User: The target is the cystatin domain-containing protein from Arachis hypogaea.

Target sequence: MATPSTEIIGGWNVIKDLSSPTVTEVAIFAIEKGSTDLKLERVLHGQSQVVSGFQYLLVLSATTGNESNKYLAIVLQPANKESELIFFAPYLI

Starting minibinder: MESEEEIEAAILRILARFYQRLRENRKFNREVMEEIIREAQEIAAKIYEAAERGETTVTVTITTKNPKGRELLEELFRELQRFLRRVLSQ

The predicted pose of the binder on its target:
Amino acid sequence: MATPSTEIIGGWNVIKDLSSPTVTEVAIFAIEKGSTDLKLERVLHGQSQVVSGFQYLLVLSATTGNESNKYLAIVLQPANKESELIFFAPYLI
Amino acid sequence: MESEEEIEAAILRILARFYQRLRENRKFNREVMEEIIREAQEIAAKIYEAAERGETTVTVTITTKNPKGRELLEELFRELQRFLRRVLSQ
């Protein structure tokens, strides 16, 4: 019996251009879905994986008022479907 | 000896693979998955701190009640402990 799966096409790849429009758009999506008052400051680390679309693991800096904090975000971006925020919380590492 | 940045990046790659295993498991709804990922980050943070202090002993408490989630978190902890020992033996 075949198990249901997301097709894994490659391993996780560390993102080299953290300021690209693609990565920035994903980070903004995560901030907007994961918070009410945060504004993205910078992407500090990112990884992506091809899975019939993409999934991302990002470390972000974001501000509320004058305070800047770090967050861990996991976003699933399926091919031809709306993106989904999987995880968003303060970064503990 | 690896830099703090290299250690952090390696731990994050281990977390990414852990999340992949969670996603492949159809027994988790969104809330349970989020709970398990939160505990995974807590474990990873403790391993990072231990690496910074040069300590090989890390104690964690897994609070999720989902049996498969506990199993996966225990496997993650063992993988992170092996990573910690390897880094500190250099």
């Amino acid at each position: 019996m075949a198990t249901p799966s997301t097709e894994i096409i490659g391993g996780w790849n560390v993102i080299k251009d953290l300021s690209s429009p693609t990565v920035t758009e994903v980070a903004i999506f995560a901030i907007e879905k994961g918070s009410t008052d945060l504004k993205l400051e910078r992407v500090l680390h990112g990884q992506s994986q091809v899975v019939s679309g993409f999934q991302y693991l990002l470390v972000l800096s974001a501000t509320t008022g004058n305070e800047s904090n770090k967050y861990l975000a996991i976003v699933l971006q399926p091919a031809n479907k709306e993106s989904e925020l999987i995880f968003f919380a303060p970064y503990l590492i | 000896m690896e830099s703090e940045e290299e250690i952090e990046a390696a731990i994050l790659r281990i977390l990414a693979r852990f999340y992949q295993r969670l996603r492949e498991n159809r027994k988790f709804n969104r809330e349970v998955m989020e709970e398990i990922i939160r505990e995974a980050q807590e474990i990873a943070a403790k391993i990072y701190e231990a690496a910074e202090r040069g300590e090989t002993t890390v104690t964690v408490t897994i609070t999720t009640k989902n049996p498969k989630g506990r199993e996966l978190l225990e496997e993650l902890f063992r993988e992170l402990q092996r990573f910690l020992r390897r880094v500190l033996s250099q």

All structures and binding effects here are computed predictions, not experimental measurements.

What happens in the first trial, with binder mutations A9G, R26Y, E42L and A44Y?

Expert: Predicted affinity is much lower, so the starting sequence remains the working design. On the binder's second helix, Ala44 only grazes target Ile93, whereas Tyr44 lies against Leu72, Phe87, Ala89 and Leu92. The binder shifts, perhaps to fit that ring, losing hydrogen bonds to target Trp12, Gln49 and Tyr91. The other mutated positions make little contact.

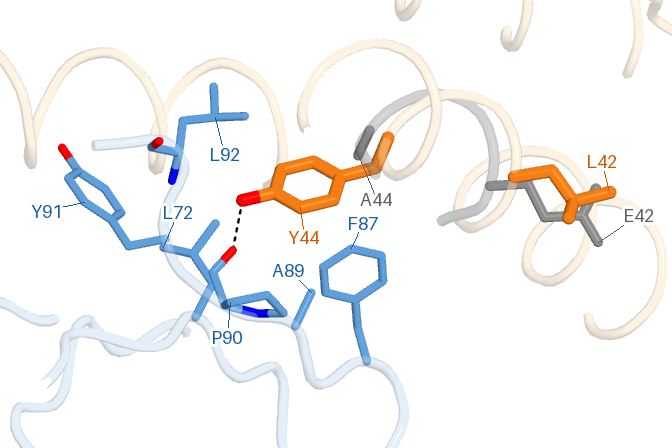
A44Y and E42L near target Phe87 and Leu92, with the old binder overlaid on the new pose, old side chains gray, new ones orange and target residues blue. Here and below, any dashes link polar atoms that lie close in one sampled model; the description keeps to bonds found in a majority of the models.

User: What about R13L, A16G, Q20D and I37M?

Expert: This scores far above the start and becomes the working design. On the first helix, Leu13 packs against target Trp12, Val14 and Gln47, where arginine made little contact. Asp20 keeps glutamine's hydrogen bond to target Gln49 and adds one to Trp12, while binder Arg23 gains one to target Gln55. Gly16 retains its backbone bond to target Trp12, and Met37, on the second helix, still meets target Phe87. A better fit around the tryptophan plausibly helps, though no mutation is isolated.

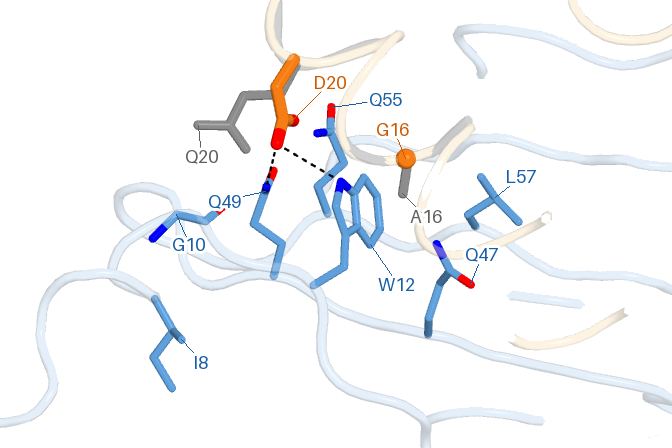
Q20D and A16G beside target Trp12, Gln49 and Gln55.

User: And I11F, G16A, Y19Q and Y48R?

Expert: Predicted affinity is far lower. Binder Tyr19 covers Gln55, Ile74 and Ile86 on the target's strands, but Gln19 reaches only Ile74. Ala16 touches target Trp12 without the backbone bond, Arg48 largely releases target Ile93, and Phe11 has no stable partner. Uncovering nonpolar surface may be the cost.

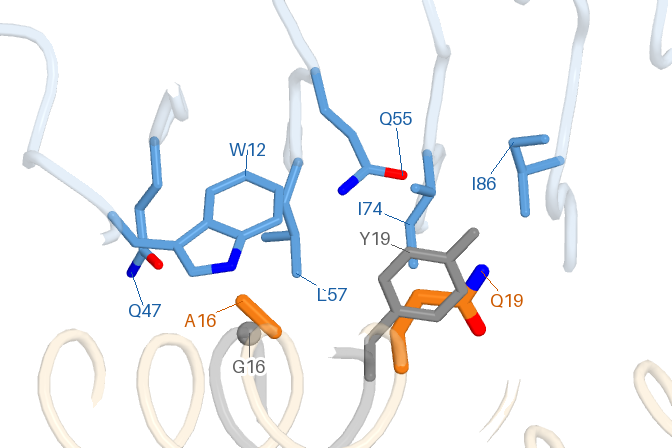
Y19Q and G16A with target Trp12, Ile74 and Ile86.

User: How do E42F and Y48L fare?

Expert: They score about level with the working design and are not kept. Phe42 finds no lasting contact, and Leu48 only brushes target Ile93, where tyrosine rested. This end of the second helix seems to manage without that ring.

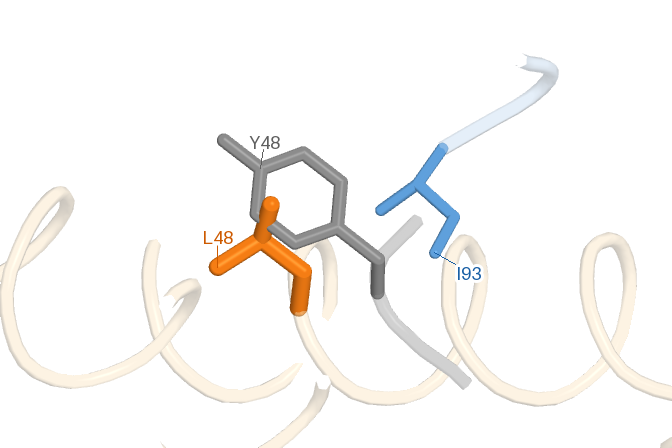
Y48L beside target Ile93.

User: What do D20Q and A45Y do?

Expert: The pair scores far below the working design. Gln20 still bonds to target Gln49 but loses Trp12, and binder Arg23 loses its bond to target Gln55. Tyr45 meets the same target residues as alanine, Leu92 and Ile93. The thinner polar network is a likely cause, although tyrosine's bulk could contribute.

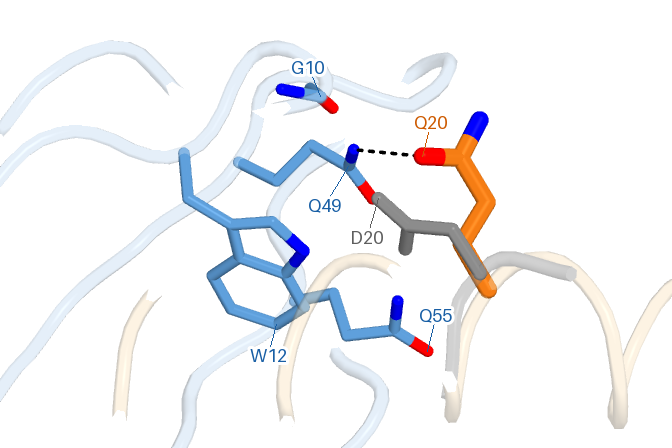
D20Q among target Trp12, Gln49 and Gln55.

User: What about L13M, Y19L, D20R and A44F?

Expert: Predicted affinity is much lower. Arg20 makes neither of aspartate's hydrogen bonds to target Trp12 and Gln49, suggesting that a long, positive side chain fits poorly there. Packing also recedes: Met13 loses target Trp12, Leu19 loses target Ile86, and Phe44 scarcely reaches target Ile93.

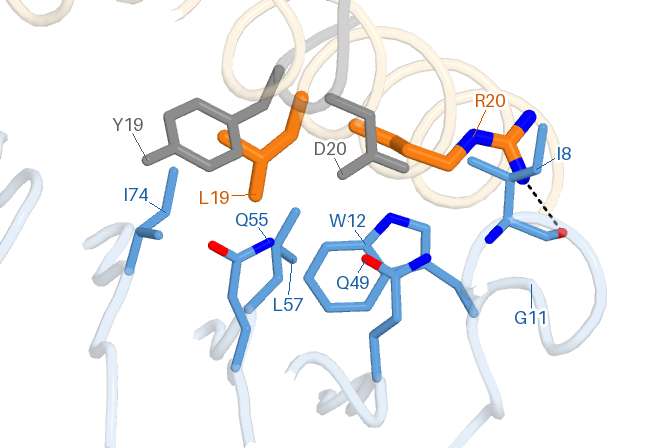
Y19L and D20R with target Trp12, Gln49 and Ile74.

User: And L12Q with Y19Q?

Expert: This trial scores below the working design. Gln12 keeps leucine's contacts and adds hydrogen bonds to target His45 and Tyr91, while Gln19 gives up target Gln55 and Ile86. The new bonds apparently cannot repay replacing two largely nonpolar side chains on the first helix.

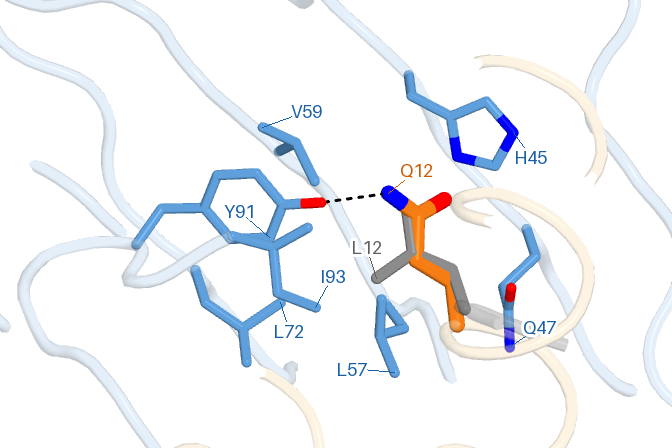
L12Q near target His45, Gln47 and Tyr91.

User: How about A9T and R38I?

Expert: Predicted affinity is higher, and both mutations join the working design. Arg38 only skims target Phe87, whereas Ile38 packs against it, a natural pairing of a hydrocarbon side chain with an aromatic ring. Thr9 stays at the margin, near target Val14 and His45. The contacts point toward Ile38, but the two effects are not separated.

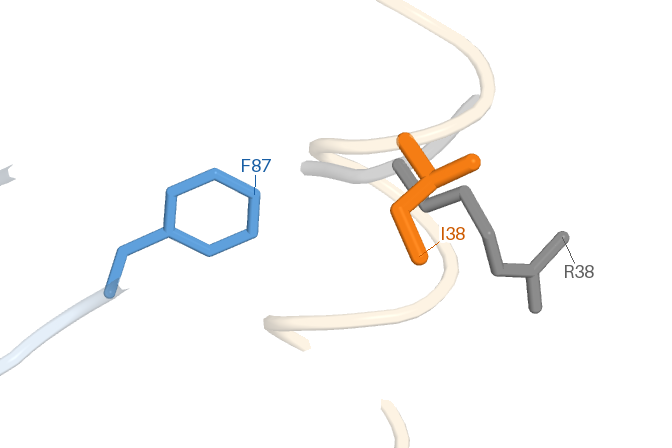
R38I beside target Phe87.

User: What follows from L13M, I14F, E34D and M37Q?

Expert: The variant scores below the new working design. Met13 keeps leucine's partners and adds target Ile9, while Phe14 and Asp34 make only glancing contacts. Gln37 puts a polar amide against target Phe87, and binder Tyr19 trades target Gln55 and Ile86 for Leu57 and Leu72. Either change could matter, but the contacts give no clear explanation.

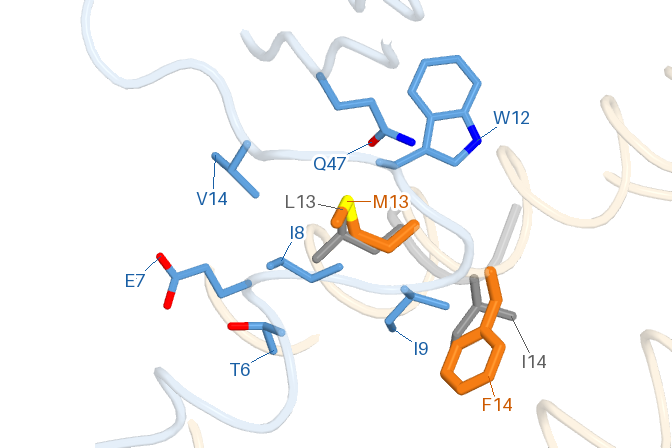
L13M and I14F near target Ile9, Trp12 and Val14.

User: And Y19M, D20N, E34G and Q41E?

Expert: Predicted affinity is essentially unchanged, so the working design stays. Met19 still covers target Ile74 and Ile86, which may be why it can stand in for tyrosine. Asn20 bonds to target Gln49 and Gln55, letting go of Trp12. Glu41 keeps the bond to the target backbone at Leu92 but not Pro90, and position 34 remains peripheral.

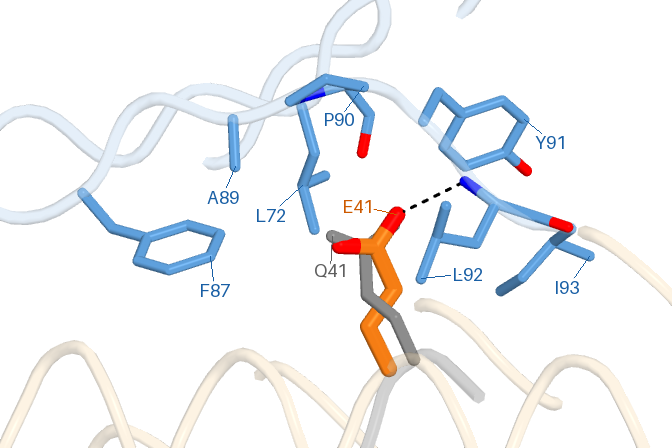
Q41E with target Leu72, Pro90 and Leu92.

User: What about E8D, L15F, R23K and I38L?

Expert: Predicted affinity is lower. The shorter Asp8 loses the hydrogen bond to target Tyr91, Lys23 lacks arginine's bonds to target Gln49 and Gln55, and Leu38 leaves target Phe87. Phe15 gains packing against target Leu57 and Leu72, apparently too little to compensate.

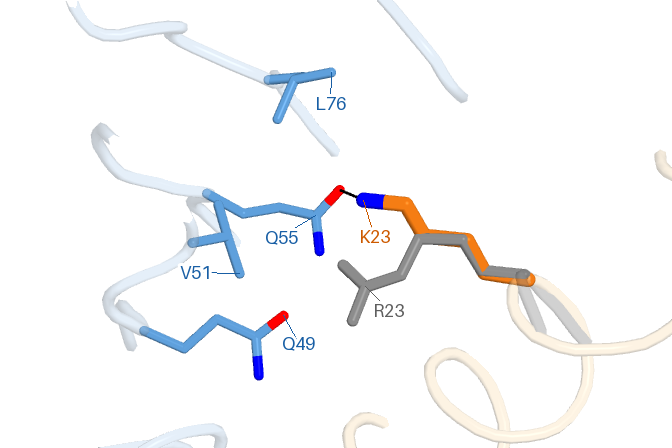
R23K near target Gln49, Gln55 and Leu76.

User: How do L12E, L13I, Y19E and E42Y fare?

Expert: They score far below the working design. The binder cannot be placed reliably, so its new contacts are unknown. Leu12 had covered target His45, Val59 and Tyr91, and Tyr19 target Ile74 and Ile86. Burying negative charges on such surfaces would probably be costly.

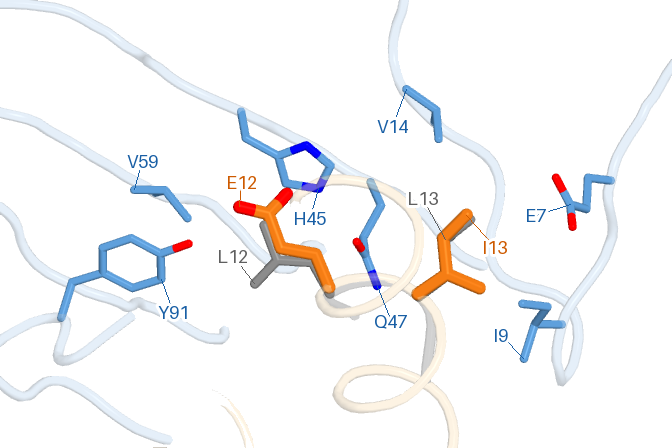
L12E and L13I, overlaid on the earlier design's pose, near target Val14, His45 and Val59.

User: And I11E, L12V, L13K and L15V?

Expert: Predicted affinity is far lower, and the binding arrangement is too uncertain to read. Binder Leu12 shrinks, and Leu13, previously against target Trp12 and Val14, becomes charged. Together with the more peripheral mutations at 11 and 15, this plausibly erodes the first helix's nonpolar face.

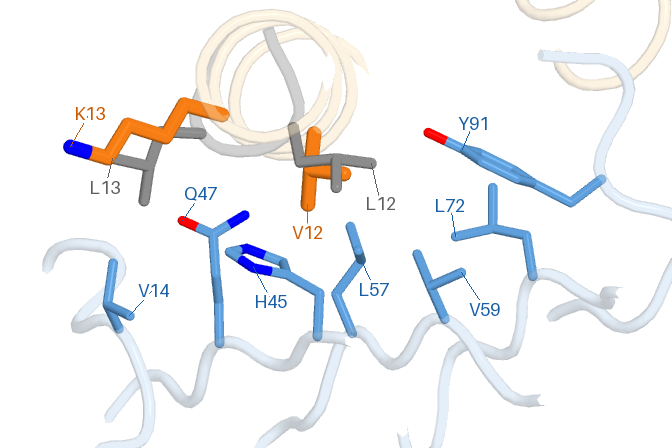
L12V and L13K with target Val14, Gln47 and Val59.

User: What do G16A and A45G do?

Expert: The pair scores on a par with the working design and is not adopted. Here Ala16 keeps the backbone bond to target Trp12 and also packs against it, as binder Leu13 loses that contact. Gly45 draws away from target Leu92 and Ile93 with no evident net cost.

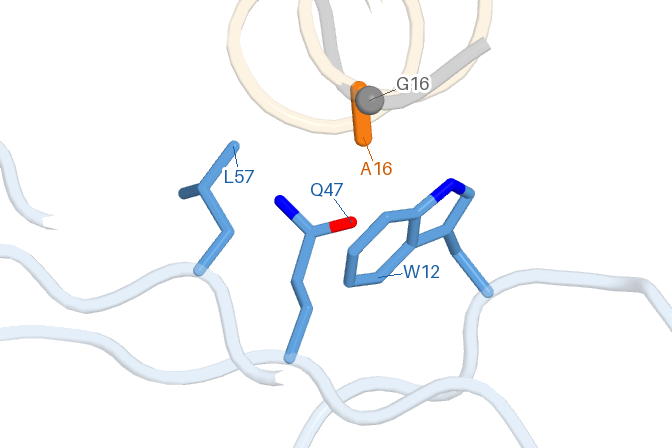
G16A beside target Trp12, Gln47 and Leu57.

User: What about I14K, R23K, E34K and Y48W?

Expert: Predicted affinity is about the same, and nothing is carried forward. Lys23 loses the bonds to target Gln49 and Gln55, while Lys34 gains contact with target Phe87. Trp48 preserves packing against target Ile93, and position 14 stays off the interface. Arginine's bonds seem either dispensable or offset here.

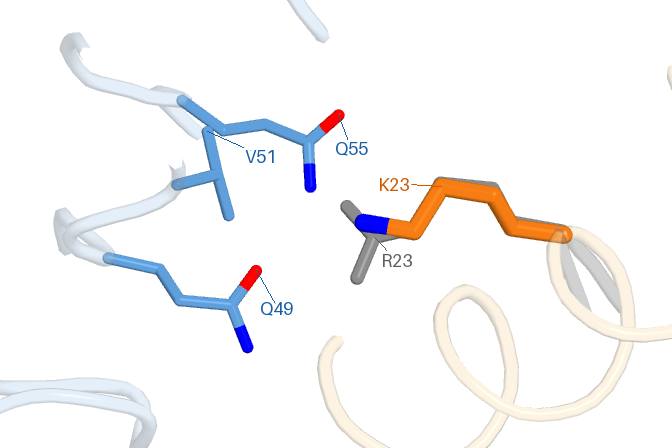
R23K with target Gln49, Val51 and Gln55.

User: And L12Y, Q41V, A44L and A45M?

Expert: This scores below the working design. Tyr12 keeps leucine's partners and bonds to target Tyr91, but binder Glu8 loses its own bond there. Valine's side chain cannot reproduce Gln41's hydrogen bonds to the target backbone at Pro90 and Leu92. Leu44, Met45 and Tyr48 all lose their packing against target Ile93, suggesting a poorer fit along the target's tail.

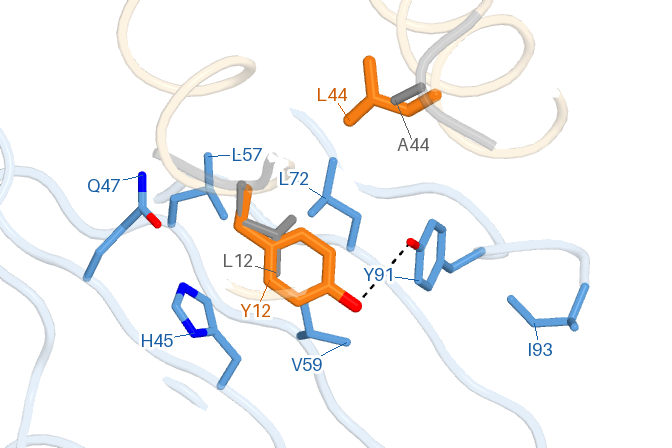
L12Y and A44L near target His45, Tyr91 and Ile93.

User: How about L15F, D20N, E34N and A45N?

Expert: Predicted affinity hardly moves, leaving the working design in place. Asn20 preserves the bonds to target Trp12 and Gln49, so a negative charge seems unnecessary there. Phe15 gains target Leu57 and Leu72, Asn34 gains target Phe87, and Asn45 keeps alanine's partners. Lost packing against target Val59 and Ile93 may cancel the gains.

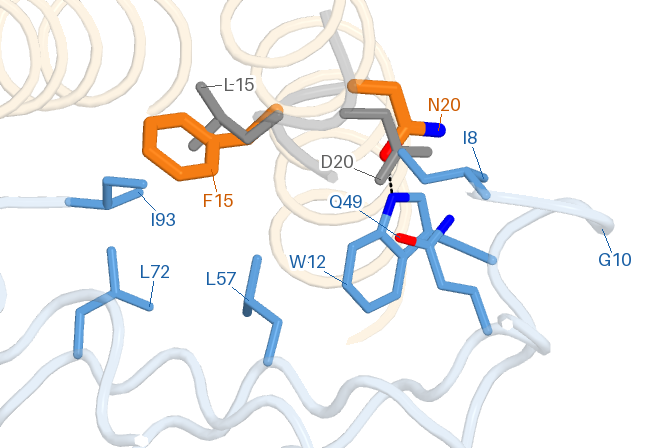
D20N and L15F with target Trp12, Gln49, Leu57 and Leu72.

User: What happens with T9I, E34F, I38V and E42L?

Expert: The variant scores level with the working design and is not retained. Val38 holds on to target Phe87, while three marginal positions make closer contact: Ile9 with target His45, Phe34 with target Phe87 and Ala89, and Leu42 with target Leu92. The contacts do not explain why this extra packing brings no gain.

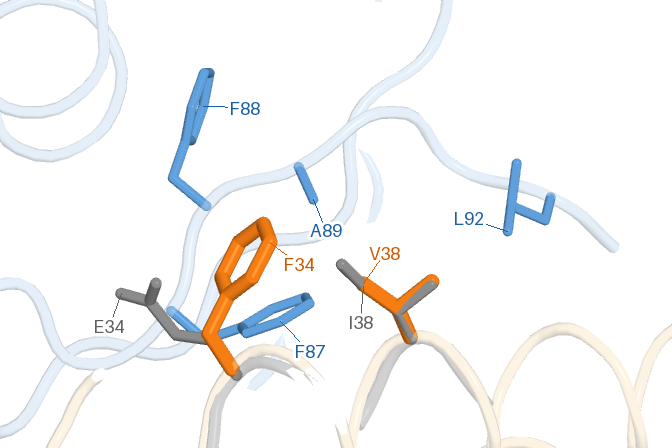
E34F and I38V beside target Phe87 and Ala89.

User: And R17Y with A44F?

Expert: Predicted affinity is lower. Tyr17 rests against target Ile9, where arginine only brushed Trp12, and Phe44 meets target Ile93 as alanine did. No lost packing accounts for this, although every trial that enlarges binder Ala44 scores below its working design.

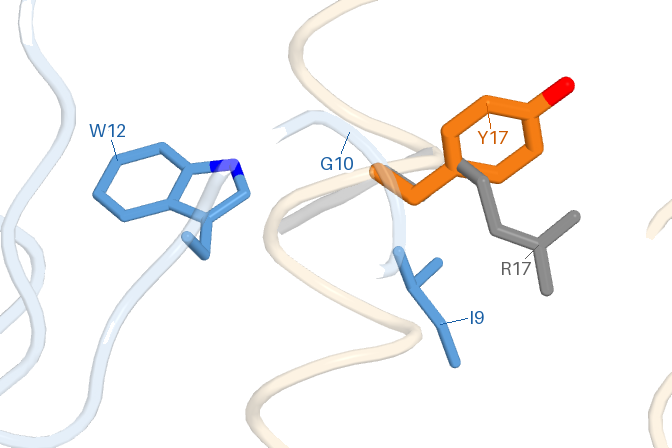
R17Y near target Ile9, Gly10 and Trp12.

User: Which design is best overall?

Expert: The working design carrying A9T, R13L, A16G, Q20D, I37M and R38I, whose predicted affinity is far higher than the start's and whose interface is confidently modelled.

Final sequence: MESEEEIETAILLILGRFYDRLRENRKFNREVMEEIMIEAQEIAAKIYEAAERGETTVTVTITTKNPKGRELLEELFRELQRFLRRVLSQ

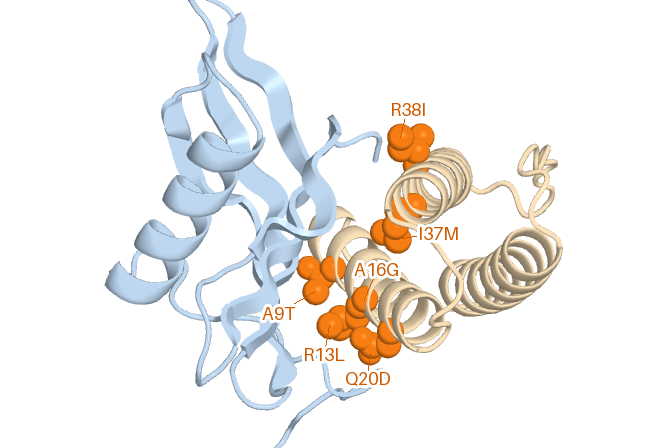
The final complex, with the target pale blue, the binder pale orange and side chains that differ from the start as orange spheres.

User: What does this target want from a binder?

Expert: The predictions favor nonpolar packing bordered by hydrogen bonds, though mutations come in groups, so each preference is an inference. On the first helix, they favor Leu12 against target His45, Val59 and Tyr91, Leu13 against target Trp12 and Val14, and tyrosine or perhaps methionine at 19, spanning target Ile74 and Ile86. Beside target Trp12 and Gln49, they favor a small residue at 16 and a short polar one, aspartate or asparagine, at 20. Binder Glu8 and Arg23 add flanking hydrogen bonds.

On the second helix, they favor nonpolar side chains at 37 and 38 against target Phe87, a polar one at 41 that bonds to the target backbone at Leu92, and alanine at 44 beside target Ile93. Binder positions 34, 42 and 48 appear more tolerant. The predictions argue against charge at 12, 13 or 19, long side chains at 20, and bulk at 44.